User: The target is a putative GNAT-family toxin from an Actinomyces toxin-antitoxin system: MTTPPSGEPPEQLSVRPLRADDDASSFSCGYATLDTWLHKHAWNSQRRRTAATQVLLADTAEPAGHSPILGYYSLASTSITTDELPRRLSRGQIAVLPAILLARLAVDQRLHGRGVGGALLSHAVRTADHAGRVVAARLLVVDAIDDQAASFYQHHGFIPLSRGHSRRRLAAVISHLI

The starting design is a 65-residue minibinder: MEAEYALVLIERRLGGEEKHLIRFYPRGSPKIREDMEELRREEPEAEHLFEIFDEKGDRRLERRR

Predicted starting complex, target first:
Amino acid sequence: MTTPPSGEPPEQLSVRPLRADDDASSFSCGYATLDTWLHKHAWNSQRRRTAATQVLLADTAEPAGHSPILGYYSLASTSITTDELPRRLSRGQIAVLPAILLARLAVDQRLHGRGVGGALLSHAVRTADHAGRVVAARLLVVDAIDDQAASFYQHHGFIPLSRGHSRRRLAAVISHLI
Amino acid sequence: MEAEYALVLIERRLGGEEKHLIRFYPRGSPKIREDMEELRREEPEAEHLFEIFDEKGDRRLERRR
Repeated sequence: MTTPPSGEPPEQLSVRPLRADDDASSFSCGYATLDTWLHKHAWNSQRRRTAATQVLLADTAEPAGHSPILGYYSLASTSITTDELPRRLSRGQIAVLPAILLARLAVDQRLHGRGVGGALLSHAVRTADHAGRVVAARLLVVDAIDDQAASFYQHHGFIPLSRGHSRRRLAAVISHLI
Repeated sequence: MEAEYALVLIERRLGGEEKHLIRFYPRGSPKIREDMEELRREEPEAEHLFEIFDEKGDRRLERRR
């Protein structure tokens, strides 16, 4: 056993599916709409399978449901037409493509500036990859809440779609993000 | 410059649960490698994925299995 340099262990978080007894009450990411959705709608969407939410929690030895939610993302199914896509995304594809939507991704303000958004996005992309292998979805589509979010997704390899759609909708081939 | 990295670990077991963890480390910490080796020793039959991100969320270092 070696003496730790700083005397403190690294902080650890875990990601898992949202459960009915998870406590979202303290979650605040800086966007009221994303806060409200987690507080009031996420569990019902989980039950009805209209959105699948994964939550980021502090992972100590505590039982589940005792840690505050510190981040989340939601996946859903969608479809997209090839005329909405740039050529490099639509080449060799049928006219209407099944896709996975990353509908929401949010990190609590307590964790801002620490790279958590990118790590949570990587987890979401890998989850979408597994799902896309089951339901034959090649693309991951995101709706950015504002220009800052759109820039974040572009930085991570997503490509903005045409002006005929929301100007903040972006997409990527899932396997290119891994 | 203060930098923290997150490590995503995915463990797969036959018929078992997966663990999906994110840990924060000081930039350049030897603890990242030590923890990766320890996890592989503790669960040698699991599939491990290690991704390292900087404080901006950019993937930086090699991934290990």

Where do they meet?

Model: Every structure and effect here is predicted, with no binding measurements behind it. The binder's second strand pairs with a target strand, binder H20, I22 and F24 making backbone hydrogen bonds to target V15, L13 and E11. Its third strand covers a target helix, with binder F53 against G118, A119 and S122, and binder E51 hydrogen-bonding to S122 and forming a salt bridge with R126.

User: What does E4N+H20S+F24L do?

Model: It scores about level with the start, which remains the working design. Binder N4 touches target R114 without the former salt bridge. Binder S20 keeps a hydrogen bond to target H123 but loses V15, while L24 retains the phenylalanine's contacts except target R114. Together, these losses appear tolerable.

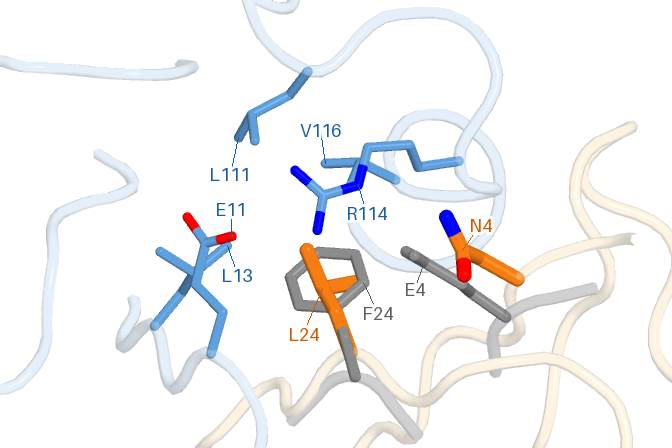
F24L and E4N near target E11, L13, R114 and V116, with old side chains gray, new ones orange and target residues blue. Here and below, any dashes link polar atoms that lie close in one sampled model; only those that persist from model to model count as bonds in the text.

User: And K31M+F53E+R59N?

Model: This mutant scores far below the working design and cannot be placed reliably. Binder K31 only grazed target P10, and R59 sat near the like-charged target R126. Replacing binder F53 with a carboxylate plausibly spoils the packing on target G118, A119 and S122, though that substitution is not isolated.

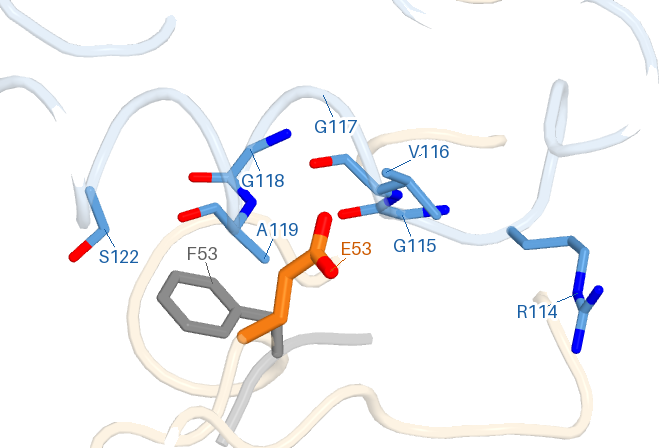
F53E overlaid on the earlier pose, near target G118, A119 and S122.

User: How does H20F+I22Y+K56N fare?

Model: It is expected to hurt, and its position on the target is uncertain. Binder H20 and I22 belong to the pairing strand, while loop residue K56 hardly reached target G115. Phenylalanine cannot reproduce the histidine's side-chain hydrogen bonding, and tyrosine may crowd the junction of the strands.

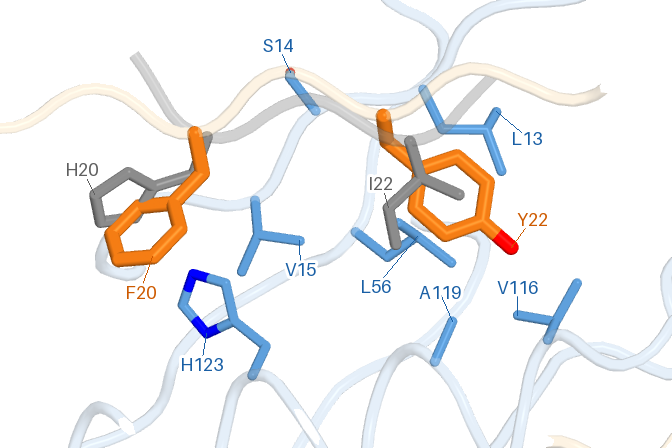
I22Y and H20F overlaid on the earlier pose, near target L13, V15, A119 and H123.

User: What about R23T+D58Q+R63L?

Model: It scores far below the working design, with no dependable placement. Binder R23 hydrogen-bonded to target Q12 and binder D58 to target H155, whereas R63 had no steady partner. Threonine may be too short to replace the arginine, or the aspartate's charge may matter.

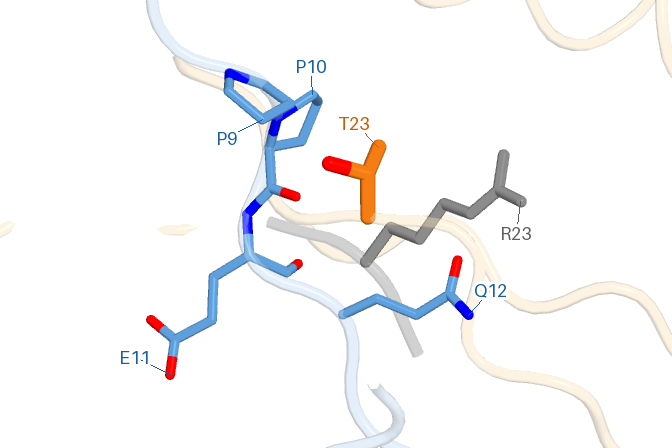
R23T overlaid on the earlier pose, beside target P9, P10, E11 and Q12.

User: What happens with binder E11F alone?

Model: It scores far above the start and becomes the working design. The glutamate, on the binder's first strand, had no lasting target contact. Phenylalanine lies against target H123 and R126, and neighboring binder L9 now reaches H123 too. An aromatic ring suits the flat faces of histidine and arginine, so it probably extends the packed surface along this helix.

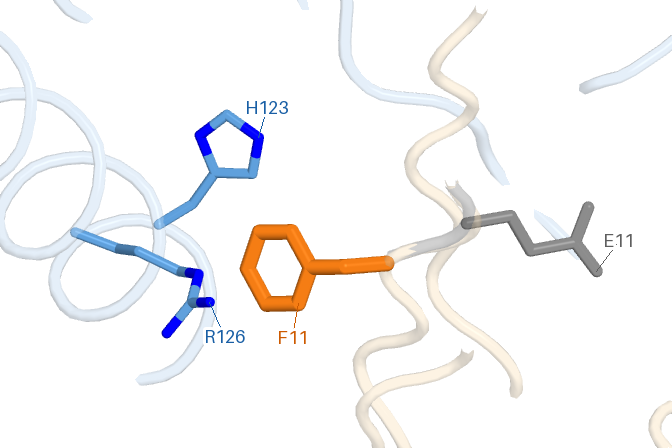
E11F with target H123 and R126, the old binder overlaid on the new pose.

User: With F11 in place, what does F24I+E34R+L49V do?

Model: It is expected to hurt badly. The binder shifts, and I24 keeps its backbone bond but packs only against target L13. The shorter binder V49 scarcely reaches target R126, and helix position 34 stays out of contact. Binder I10 and I22 gain packing, but L7 loses target G115, and L9 and F11 lose target H123. Loosening that helix contact may be the cost.

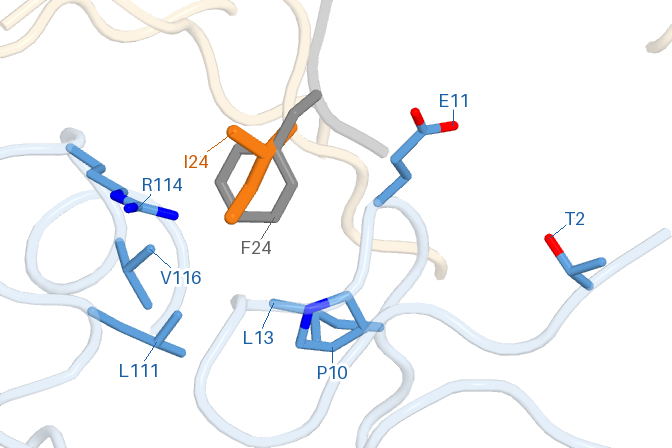
F24I among target P10, E11, L13, R114 and V116.

User: And K19W+H20Y+Y25V?

Model: This scores far below the working design, and no trustworthy pose emerges. All three lie along the binder's pairing strand, where K19 brushed target D59, H20 engaged target V15 and H123, and Y25 rested on target P10. Added bulk at one end and a missing ring at the other could both disturb the fit.

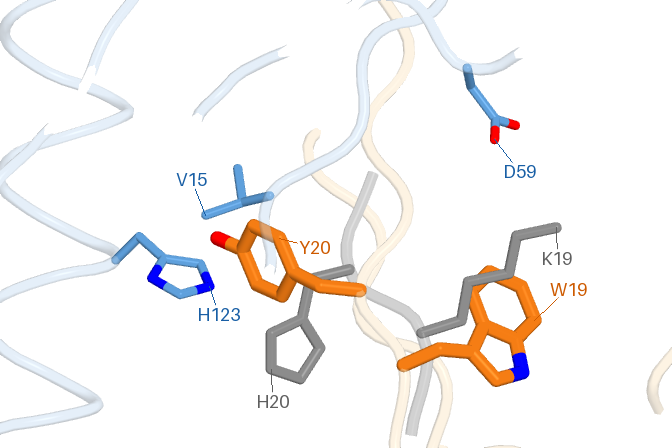
H20Y and K19W overlaid on the earlier pose, near target V15, D59 and H123.

User: What is predicted for Y25L+D58Y+R59Q?

Model: The mutant scores far below the working design, and its contacts are unresolved. It replaces the binder ring on target P10 and two fourth-strand hydrogen-bonding residues: D58, which met target H155, and R59, which met the backbone of target L177. Any of these could contribute.

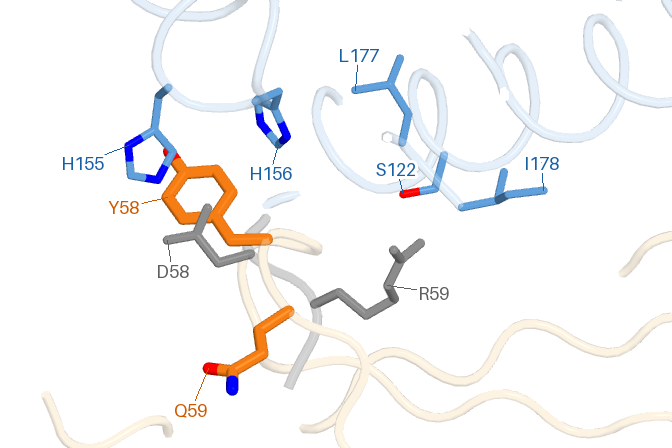
D58Y and R59Q near target S122, H155, H156 and L177.

User: How about F24I+L49F+D58N?

Model: These substitutions are expected to hurt. Binder I24 keeps the phenylalanine's partners here, but F49 hardly meets target R126, and N58 touches target H155 without the hydrogen bond. Despite new packing by binder V8, I10 and I22, L7 leaves target G115, and L9 and F11 leave target H123. The trouble therefore seems to lie away from position 24.

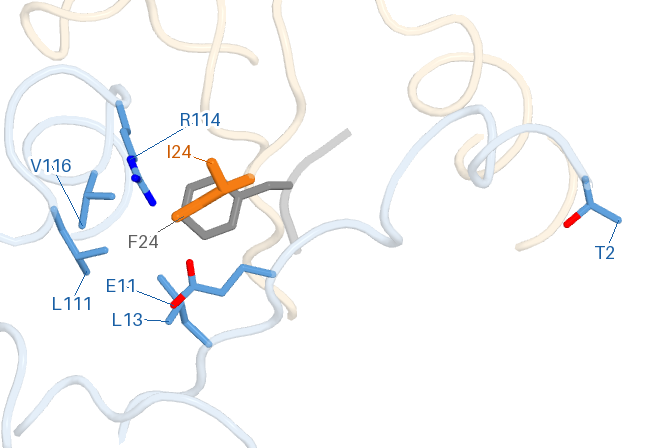
F24I beside target E11, L13, L111, R114 and V116.

User: What does E55S do by itself?

Model: It scores below the working design. This binder loop residue keeps its backbone hydrogen bond to target G115, but binder L7 no longer packs there. The effect may be indirect, since the serine's own contacts do not explain it.

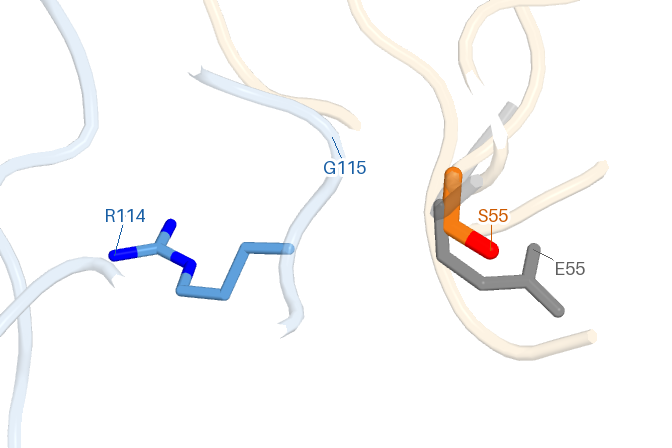
E55S next to target R114 and G115.

User: And L9R+F11W+R63E?

Model: That is expected to hurt considerably. Binder R9 still touches target H123 but brings positive charge near target R126, and W11 loses the phenylalanine's hold on both. Binder E63 removes a like-charge pairing with R126, only for R64 to form another, while binder R59 loses target L177. Repulsion and an oversized ring are both plausible causes.

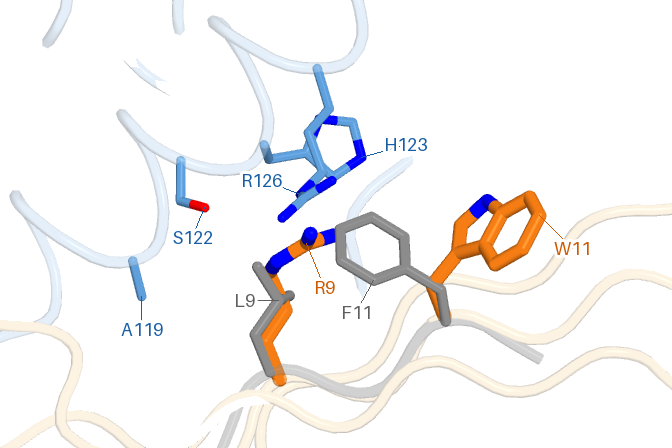
L9R and F11W near target A119, S122, H123 and R126.

User: What about L7P?

Model: The proline mutant scores below the working design. It still contacts target G115 from the binder's first strand, but binder L49 loses target R126. Proline lacks a backbone NH and fits strands poorly, so it may distort the sheet facing the helix.

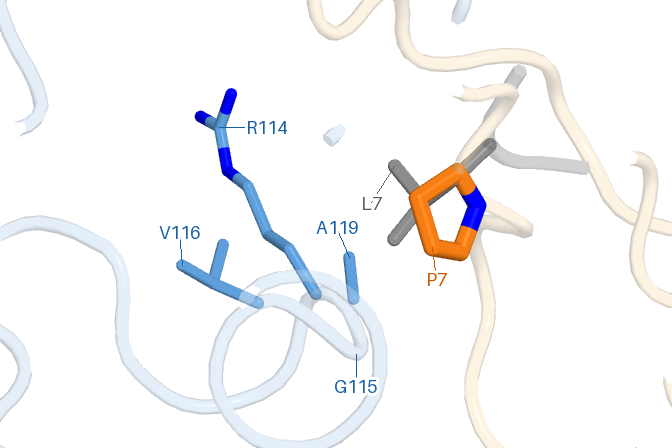
L7P beside target R114, G115, V116 and A119.

User: How does Y25M compare?

Model: It is expected to hurt. Binder Y25 lay against target P10, whereas methionine finds no steady partner. Packing of binder F24 on target E11 and binder L49 on target R126 also disappears. Aromatic rings stack well on proline, which a flexible chain probably cannot match here.

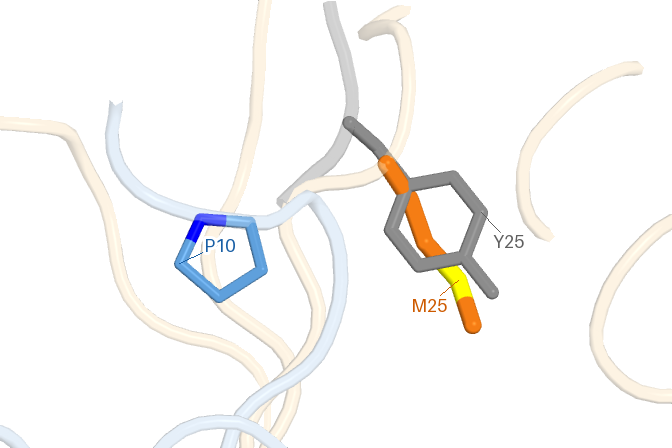
Y25M with target P10.

User: And F24N?

Model: This scores below the working design. Binder N24 keeps the backbone bond to target E11 and touches P9, but gives up target L13, R114 and V116, although binder L9 gains target S122. A small polar amide seems a poor match for that largely nonpolar patch.

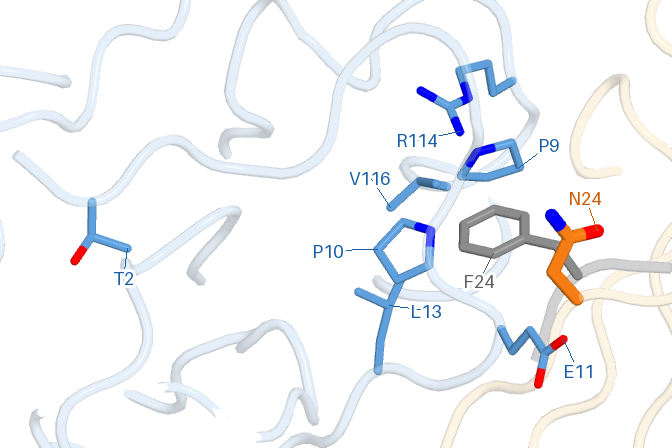
F24N among target P9, E11, L13, R114 and V116.

User: What does L21A+D54L+E55K do?

Model: It is expected to hurt greatly, leaving no reliable pose. Alanine removes most of the binder side chain that covered target Q12, S14 and D59. Binder D54 and E55 sat by target G115, so replacing both acids and adding a lysine may be unfavorable near target R114. Their separate effects are unknown.

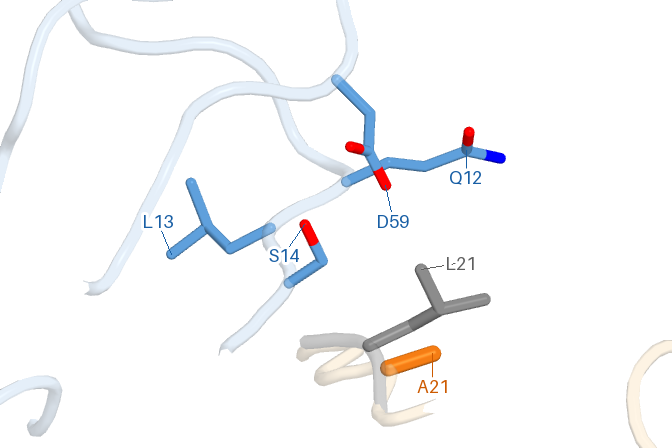
L21A near target Q12, L13, S14 and D59.

User: What about F24I+E55S+K56D?

Model: This mutant scores above the working design and replaces it. Binder I24 keeps the backbone bond to target E11, and both I24 and S55 pack against target R114, while D56 has no steady contact. Binder L9 gains target S122, I22 gains target A119, and G57 bonds to target H155 in place of D58. The bonds to target G115 and L177 are lost. Since E55S alone scores lower, the benefit seems to depend on the combination, perhaps through a rearranged loop.

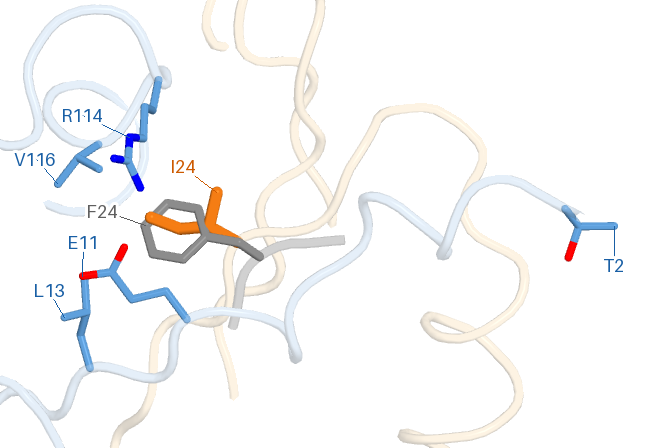
F24I with target E11, L13, R114 and V116.

User: From there, what does I24Y do?

Model: It scores far below the new working design. Binder Y24 keeps the backbone bond but trades target R114 for P9 and L13. Binder L9 loses target S122 and I22 loses target V15 and A119, although binder R60 gains a bond to target L177. The longer, hydroxyl-tipped ring may displace the neighboring packing.

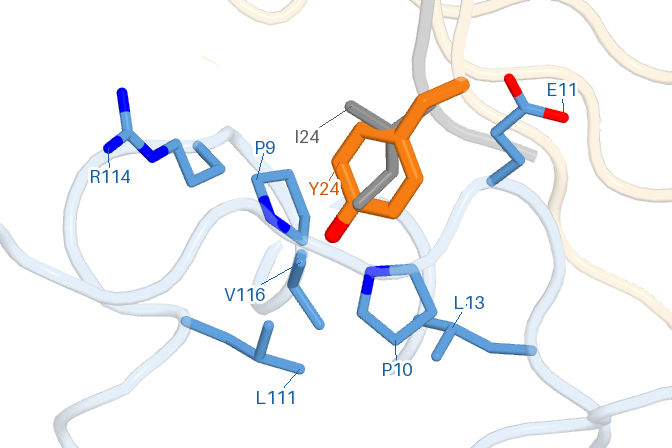
I24Y among target P9, E11, L13, R114 and V116.

User: Which design is best overall?

Model: The one carrying E11F+F24I+E55S+K56D scores far above the start and has a confidently predicted interface. Its sequence is: MEAEYALVLIFRRLGGEEKHLIRIYPRGSPKIREDMEELRREEPEAEHLFEIFDSDGDRRLERRR

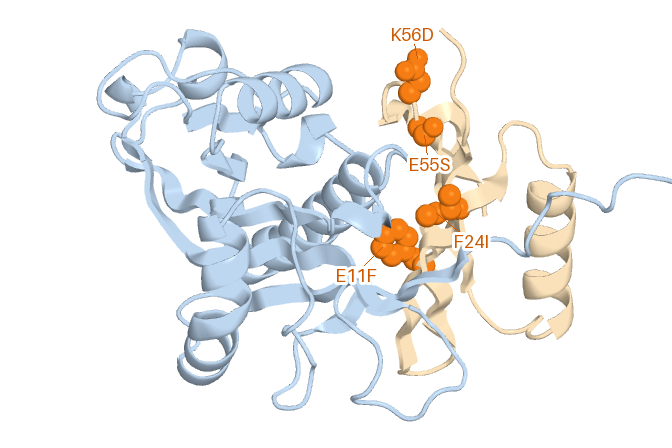
The final complex, with the target pale blue, the binder pale orange and side chains that differ from the start as orange spheres.

User: What does this target want from a binder?

Model: The predictions favor a strand that pairs with target E11, L13 and V15 through binder positions 24, 22 and 20, with an aromatic at 25 against target P10. Position 24 suits a nonpolar side chain, though isoleucine's value depends on the accompanying substitutions. Binder H20, L21 and R23 add hydrogen bonds or packing, but are only ever changed in combinations.

On the helix, the clearest gain is phenylalanine at binder 11 against target H123 and R126. Nonpolar binder L7, L9, L49 and F53 extend that surface, E51 complements the arginine's charge, and the backbone at binder 57 and 58 reaches target H155 and H156.

The predictions disfavor proline at binder 7, asparagine or tyrosine at 24, and methionine at 25. Less certainly, because the evidence comes from combined substitutions, they also argue against charge at 9 or 53 and tryptophan at 11.